Antibody Fv designs against a Boseongicola DUF1311 protein

Target, a DUF1311 domain-containing protein from Boseongicola sp.: MRFLLILALGFLSPFPVKADALLLEDFAVFQGVSDVSKNATGRAEIVACLQGTKTPRSCIGLLVRSCEDDAVACEAREASIWEHYGYDIYLALRRSLGGPDWIDEAHRRIGAEMVARCETASNEAVTSCQLREAAGRALDLRFALVAP

Starting Fv: VH: EVKLHQSGAELVNPGASVKISCKAPGYLDPVDIIEWVKQRPGHGLEWIGEILPMLGITNYNEKFKDKATFTADTSSNTAYMQLSSLTSDDSAVYYCAKLEFQYWGQGTTVTVSS VL: DIELTQSPSSMYASLGERVTITCKASQDIKNWLNWFQQKPGKSPKTLIYHANKLLDGVPSRFSGSGSGQDYSLIISSLEFEDMGIYYCLQLHRFPLTFGGGTKLELK

The predicted pose of the binder on its target:
Amino acid sequence: MRFLLILALGFLSPFPVKADALLLEDFAVFQGVSDVSKNATGRAEIVACLQGTKTPRSCIGLLVRSCEDDAVACEAREASIWEHYGYDIYLALRRSLGGPDWIDEAHRRIGAEMVARCETASNEAVTSCQLREAAGRALDLRFALVAP
Amino acid sequence: EVKLHQSGAELVNPGASVKISCKAPGYLDPVDIIEWVKQRPGHGLEWIGEILPMLGITNYNEKFKDKATFTADTSSNTAYMQLSSLTSDDSAVYYCAKLEFQYWGQGTTVTVSS
Amino acid sequence: DIELTQSPSSMYASLGERVTITCKASQDIKNWLNWFQQKPGKSPKTLIYHANKLLDGVPSRFSGSGSGQDYSLIISSLEFEDMGIYYCLQLHRFPLTFGGGTKLELK
């Protein structure tokens, strides 16, 4: 079950992505606004939201809605939290499958596609796109991890 | 902040068993992986294995598969390692760790008496 | 099992010196390598993850480099608090394995 879901989420692309793009796009780009202490607390709030709902996408923007900073800073901080969470989910999937090379390649490809979509989103703040994309990826990976 | 809290030091007889606890503040998520590590004086670090508590998945180092057993109580956010049939070679400090070893417990010293 | 060979096993260095510690893997570990520092009587502390990524709160004088089988931990200007034992760990394949450690002592 988990293997088929992972194939549906990412492995079917015919084009491999560069490893450099994933390294830059997974952490370096989104991590530029990270606040480590707020990231740990905010992650706990997001995960509690996810466990208390049947509509996980309603948890996107949870921290932005209570944030006292400007919108760009709030969105970037929450996006960073979703990205770190998604990375941990990817690690758990990788461990559960025995570390096959194709899962690392799929992870890199999905990250590159996220960055590309946000670079071409002309009608939206980059941080709003990053929040939506990081959260969507984390939720897709979480669904693949916990599916029976 | 994520800090792991381990149970206290143990002095035990040869042939006995000991159960070490590792409590994560907050709650356990399906992604949580608890690692277990052994350190004997002068012997560096050895990976014993890991548990994903919410999924019930365990991965053991083959060297320790007959020595260590991992369990978890998800309602109390606590992982456990039981060491069985203790010998003097099992006298060590045992650590738990989380998030690719980014967070470590304080260690639990096990001393097997002669 | 993937073997990690750290070099040197121990070394002496002066304050302000550039220090390099190496970790050689028996096969390609694809940057799945962490570096730890352990001071006497303390738990290990992670410095570097994924070969070259500095953990938040770790001083910027620490860096990691390398790829494939060959990895290095670099301290650009040694300080008193940097004394201790340094370990590498590969996370590429089970079983996870640590290097033998490098003891760093003041000259």

The site is mostly helical. CDR-H1 lies across target A44, V47, Y85, D88, I89 and V146, with CDR-H2 reaching target L145. Target R95 forms salt bridges with heavy E35 and heavy E50, while light W32 rests against target Y90, L91 and R94. Light K30 and light R93 pair with target D101.

Binder residues are marked heavy or light, and numbering is sequential along each chain. The parent is the best design so far. Every structure and binding outcome here is a prediction from a modeled interface, not a measurement.

1. Heavy Y27F, light R93Y and light F94P together are predicted to weaken binding. In the parent, heavy Y27 lies against target A44 and V47, light R93 bonds to target D101 and the G99 backbone, and light F94 touches target R95. The variant cannot be placed reliably, so its contacts are unknown. Losing the charge pair or constraining CDR-L3 with proline could each be responsible. The parent stays.

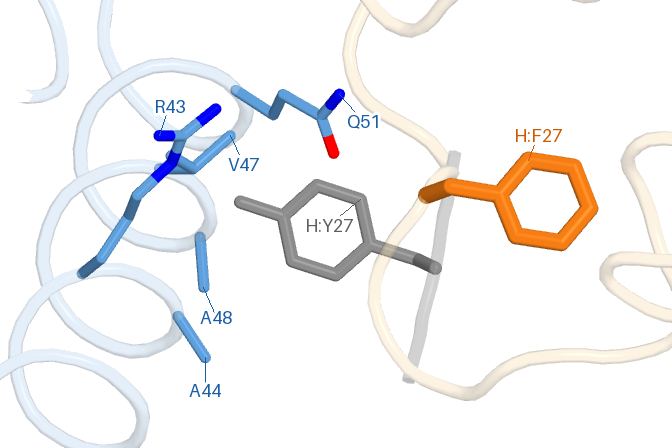
Heavy Y27F laid onto the parent's pose near target A44, V47 and Q51, with the old side chain gray, the new one orange and target residues blue. These views use one predicted model apiece and draw its polar contacts as dashes; only those that persist from model to model count as bonds in the text.

2. The design with light H92L and light F94L is predicted to enhance affinity. Light H92 hydrogen-bonds to target R94, and its replacement does so through the backbone, which needs no polar side chain. Light L94 only grazes target R95, where the phenylalanine packed. Light Y49 and light K53 pick up target F27, while heavy Y27 leaves target V47. The leucines may let the light chain settle better, though neither is tested alone. Both are carried forward.

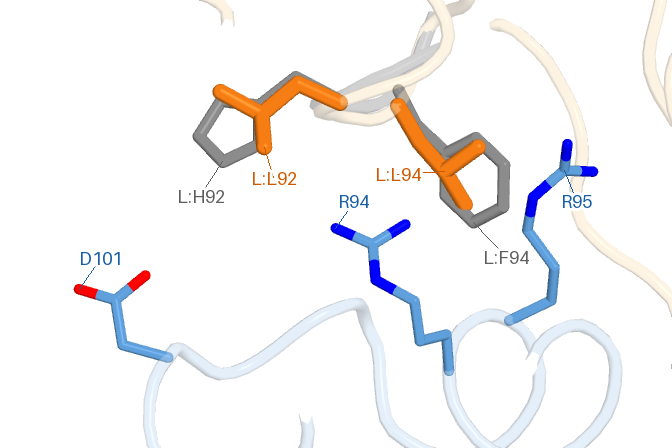
Light H92L and light F94L beside target R94, R95 and D101.

3. With heavy L28F, heavy D29L and light L55A, the design is expected to bind more weakly than the parent. Heavy L29 keeps the aspartate's contact with target V47 but loses Y85. Heavy F28 gives up a faint touch on target Q51, and light position 55 has no lasting contact either way. The pose shifts, and heavy V31 loses target Y85 and L145, suggesting that CDR-H1 is less well seated. The mutations are dropped.

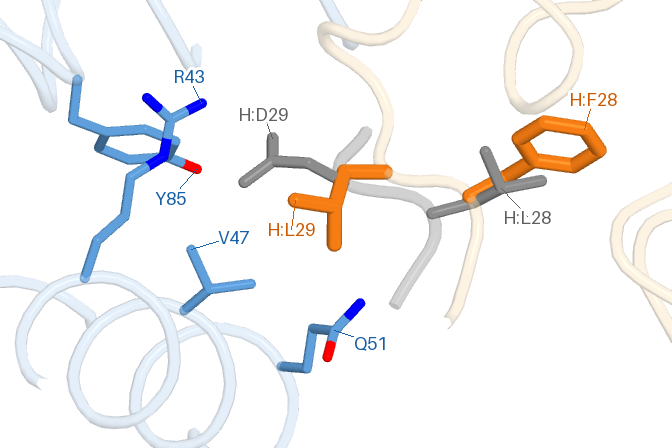
Heavy D29L and heavy L28F with target R43, V47, Q51 and Y85.

4. After heavy L52A, the modeled Fv binds less readily. The leucine sits against target A92, and the alanine variant yields no dependable pose. Trimming the side chain probably removes hydrophobic bulk that either fills the interface or supports CDR-H2. The leucine is kept.

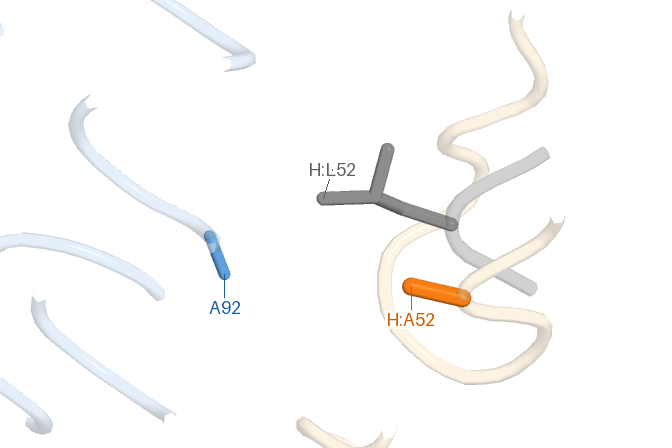
Heavy L52A opposite target A92.

5. The interface after heavy V31L is computed to be less stable. Valine nestles among target Y85, D88, I89 and L145, whereas with leucine the placement of the Fv is uncertain. Both residues are hydrophobic, so size and shape are the likely problem in a space suited to a short, branched side chain. The parent stands.

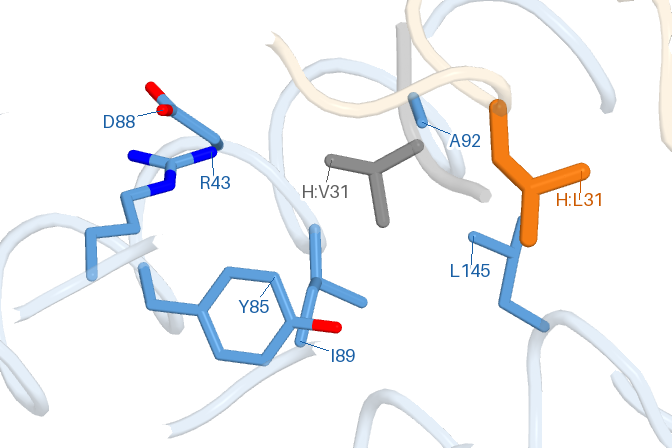
Heavy V31L laid onto the parent's pose among target Y85, D88, I89 and L145.

6. Heavy P30V is predicted to strengthen binding greatly. Proline contacts target V146, while valine covers both L145 and V146. Meanwhile heavy V31 releases target L145, light K30 loses its salt bridge to target D101, and light K53 leaves target F27. The gain belongs to this one mutation, plausibly through better coverage of the hydrophobic patch and a backbone freed from the proline ring. This design becomes the parent.

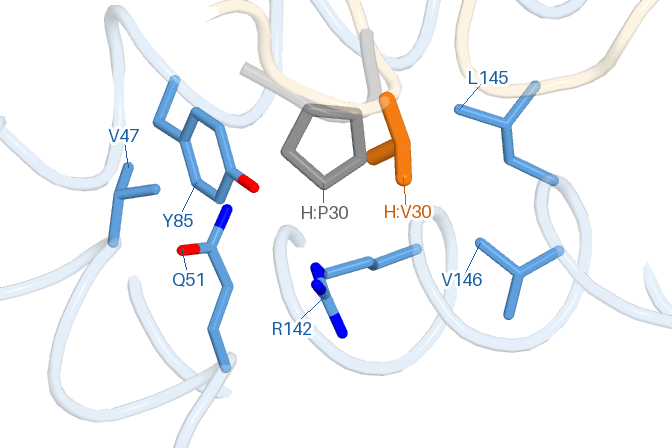
Heavy P30V with target Y85, R142, L145 and V146.

7. The combination of heavy L55A and light Y49I is predicted to lower affinity. Heavy A55 still meets target L145, light position 49 has no persistent contact before or after, and light K30 regains target D101. These contacts do not explain the decline, although alanine presumably buries less surface than leucine. Neither mutation is kept.

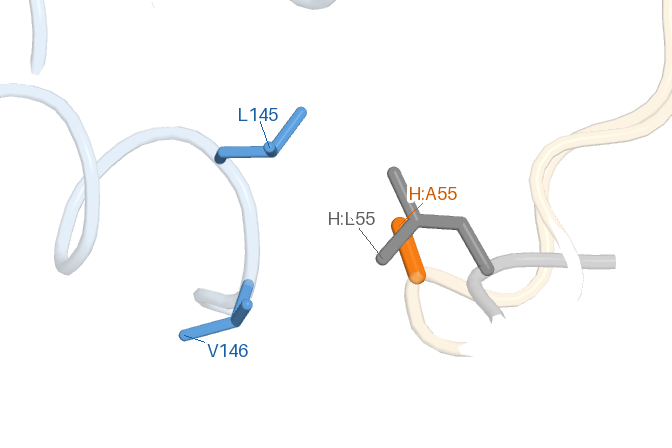
Heavy L55A beside target L145 and V146.

8. The design carrying heavy D29W, heavy I33V and light L96I is expected to be a far weaker binder than the parent. Heavy D29 rests on target V47 and Y85 and hydrogen-bonds to Q51 and Y85. Heavy I33 presses on target R95, which light L96 brushes. No trustworthy pose emerges for the variant. Tryptophan's bulk in place of a small hydrogen-bond acceptor is a reasonable suspect, but the other mutations may contribute. All are discarded.

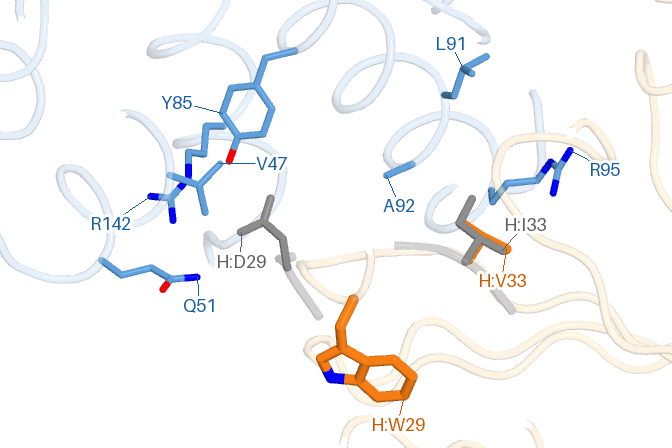
Heavy D29W and heavy I33V laid onto the parent's pose, with target V47, Q51, Y85 and R95.

9. With heavy L55D, the modeled Fv binds much less readily. Leucine's packing against target L145 gives way to glancing contact with target R2 and L145, and heavy L52 loses target A92. Light K30 recovers its salt bridge to target D101, to little apparent benefit. A carboxylate is costly to strip of water beside a hydrophobic patch, so this position seems to need nonpolar bulk, consistent with design 7. The leucine stays.

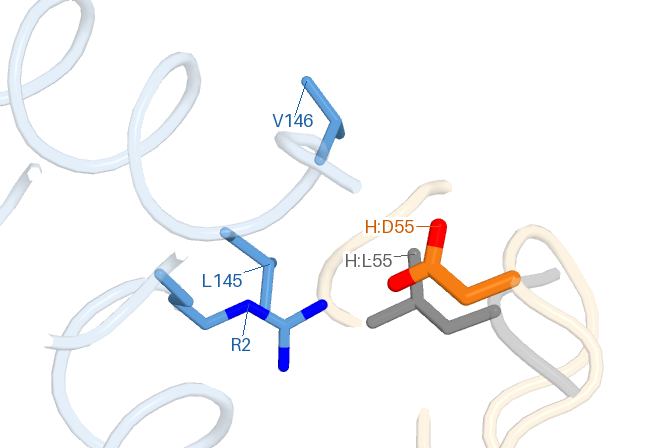
Heavy L55D with target R2, L145 and V146.

10. The interface after heavy L28T and heavy I57K is computed to be about as stable as before. Heavy position 28 goes from a faint touch to a backbone hydrogen bond with target Q51. Heavy K57 trades packing against target S96 for a hydrogen bond to the L145 backbone. Heavy Y27 regains target V47, and light K30 regains target D101. The new bonds may only repay the lost packing and displaced water. The parent is unchanged.

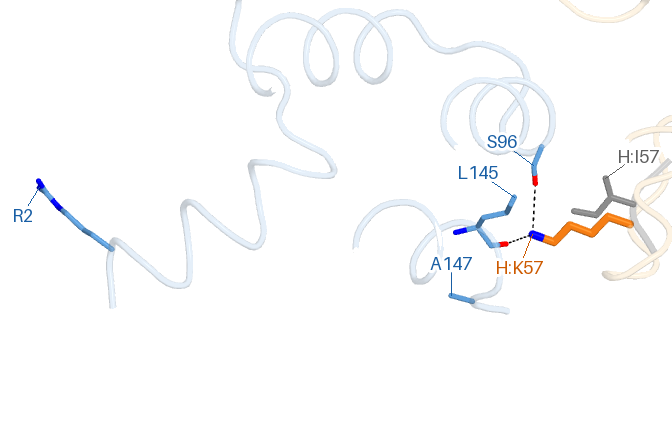
Heavy I57K near target S96, L145 and A147.

11. Heavy V31D with light Y49D is predicted to weaken binding sharply. The parent's heavy V31 contacts target Y85, D88 and I89, while light Y49 has no regular partner. The variant has no reliable placement. An aspartate beside target D88 would face repulsion and lose nonpolar packing, which fits the preference for valine in design 5, but the light mutation cannot be cleared. Both are dropped.

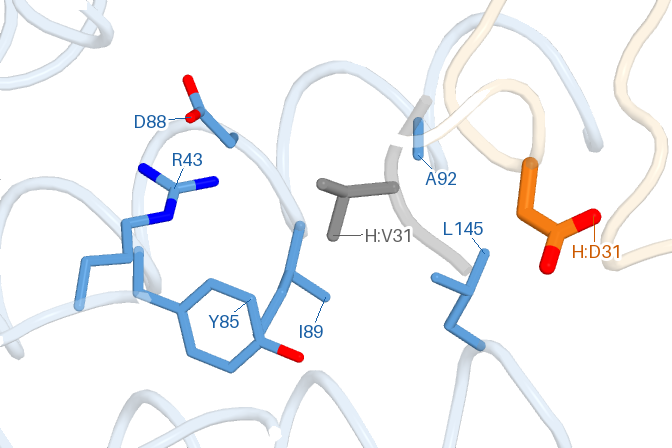
Heavy V31D laid onto the parent's pose among target Y85, D88 and I89.

12. The design with heavy E50M and heavy F101V is predicted to roughly preserve affinity. Methionine keeps the glutamate's packing against target R95 without the salt bridge, and heavy position 101 makes no sustained contact either way. Heavy N59 gains a hydrogen bond to the target S96 backbone, light L94 meets target G98 and light K30 pairs with target D101, while heavy L52 leaves target A92. Gains and losses appear to cancel, and the parent stays.

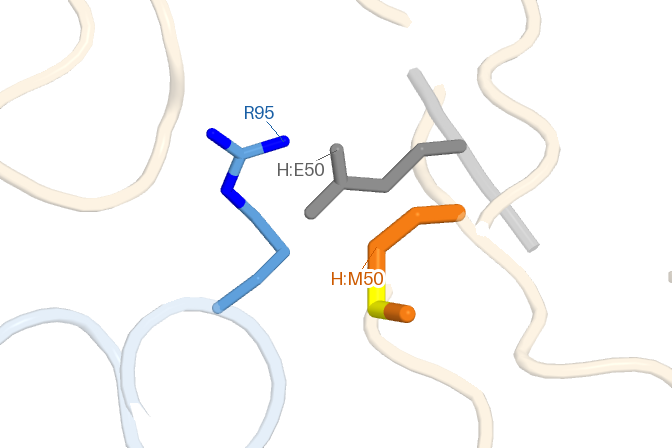
Heavy E50M against target R95.

13. With heavy E50M, heavy P53I and heavy I57K, the design is expected to bind more strongly than the parent. Heavy M50 again lies along target R95 without a salt bridge, and heavy K57 leaves target S96 to bond with the backbone of L145 and A147. Heavy Y27 gains target V47 and a hydrogen bond to Q51, and heavy N59 bonds to the target S96 backbone. Heavy V31 loses target Y85, and heavy L52 loses target A92. Heavy position 53 has no stable contact before or after, but removing proline may let CDR-H2 adjust. The other two mutations appeared separately in neutral designs, so the gain could come from heavy P53I or from the combination. All three are carried forward.

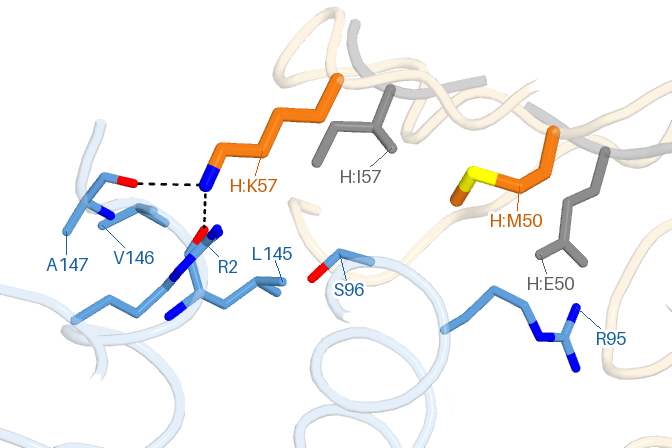
Heavy I57K and heavy E50M with target R95, S96, L145 and A147.

14. After light L55I, the modeled Fv binds much as before. Leucine skims target G32, whereas isoleucine settles against target F30, as does heavy Q102. The extra contact with this target loop seems to add little, and the mutation is not kept.

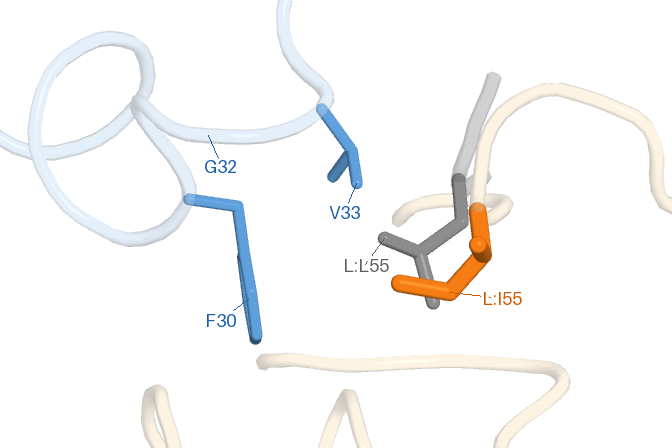
Light L55I beside target F30, G32 and V33.

15. The interface after heavy D29E, heavy N59K and light Y49N is computed to be about as stable as the parent's. Heavy E29 retains the contact with target V47 and the hydrogen bond to Y85, and its longer reach adds a salt bridge to target R43. Heavy K59 touches target S96 but forfeits hydrogen bonds to the R95 and S96 backbone. Light N49 loses the hold that tyrosine has in this parent on target F30 and the A28 backbone. The new charge pair may offset these losses. The parent remains.

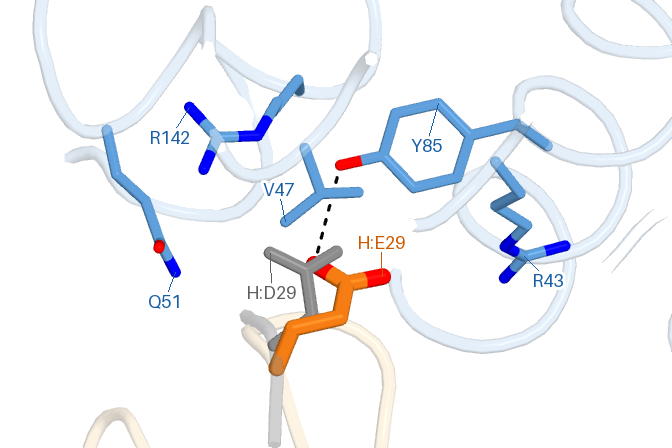
Heavy D29E with target R43, V47, Q51 and Y85.

16. Light Y49H, light D56E and light L92I are predicted to leave binding essentially as it is. Light H49 keeps target F30 but drops the bond to the A28 backbone, and light E56 loses a marginal contact with target V33. Light I92 preserves the bond to target R94, as suits an interaction made through the backbone. Heavy Q102 gains target F30, while heavy Y27 loses target V47. None of the mutations is retained.

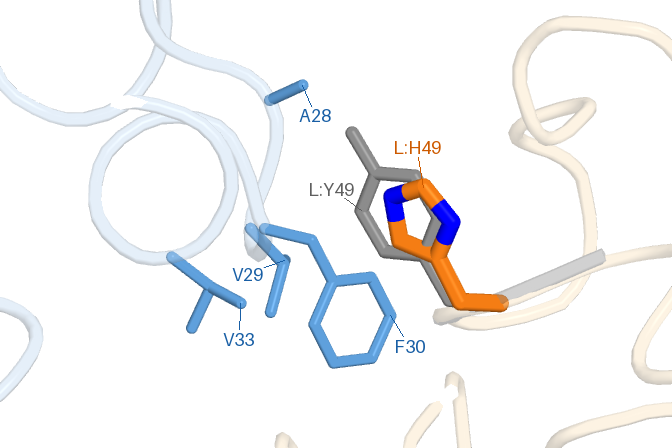
Light Y49H near target A28, V29, F30 and V33.

17. The design with heavy Q102R and light K53I is predicted to have about the parent's affinity. Heavy position 102 moves its packing and hydrogen bond from target G32 to Q31, apparently an even exchange. Light I53 loses a slight contact with target E25. Heavy Y27 gains target A44 but gives up its bond to Q51. The parent is kept.

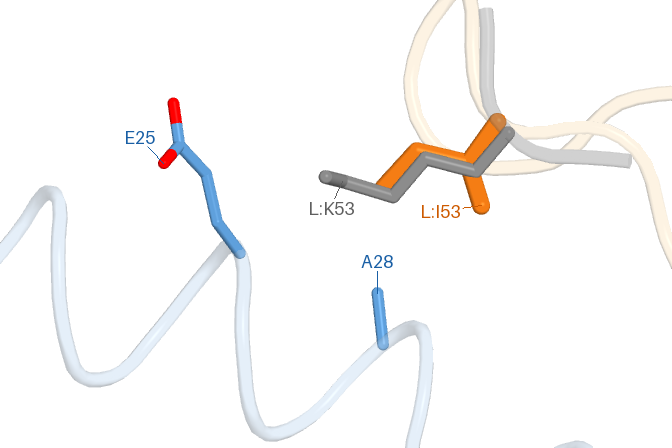
Light K53I near target E25 and A28.

The best design overall is design 13, predicted to bind far better than the start. It carries heavy P30V, E50M, P53I and I57K, with light H92L and F94L.

Final Fv: VH: EVKLHQSGAELVNPGASVKISCKAPGYLDVVDIIEWVKQRPGHGLEWIGMILIMLGKTNYNEKFKDKATFTADTSSNTAYMQLSSLTSDDSAVYYCAKLEFQYWGQGTTVTVSS VL: DIELTQSPSSMYASLGERVTITCKASQDIKNWLNWFQQKPGKSPKTLIYHANKLLDGVPSRFSGSGSGQDYSLIISSLEFEDMGIYYCLQLLRLPLTFGGGTKLELK

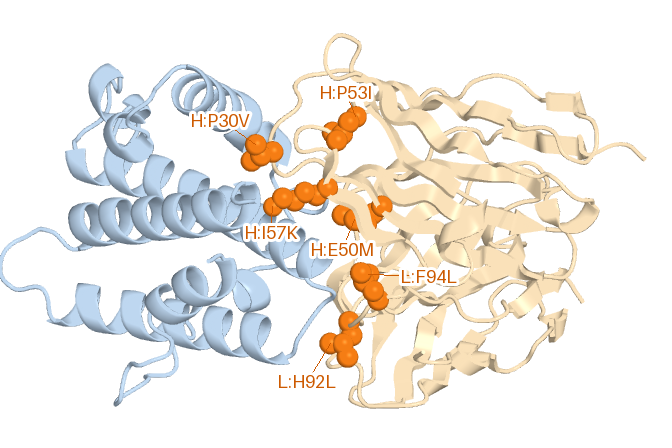
The whole final complex, with the target pale blue, the binder pale orange and side chains that differ from the start as orange spheres.

The predictions favor nonpolar cover for target L145 and V146, supplied by heavy V30, the clearest single gain, and heavy L55. Nearby they favor a compact valine at heavy 31 against target D88 and I89, leucine over alanine at heavy 52, and an acidic residue at heavy 29 that hydrogen-bonds to target Y85. Target R95 is held by the charges of heavy E35 and E100, with packing from heavy I33, heavy M50 and light L96, so heavy 50 need not be acidic. Heavy K57 and N59 donate hydrogen bonds to the target backbone. Light W32 and the CDR-L3 backbone engage target R94, with leucines favored as a pair at light 92 and 94, while basic light K30 and R93 face target D101.

Contacts with the target stretch from E25 to V33 tolerate several substitutions with little predicted effect. The single mutations argue against aspartate at heavy 55, leucine at heavy 31 and truncation at heavy 52. Less certainly, the combined designs argue against charge at heavy 31, bulky hydrophobic residues at heavy 29, alanine at heavy 55, and replacing light R93 while putting proline at light 94.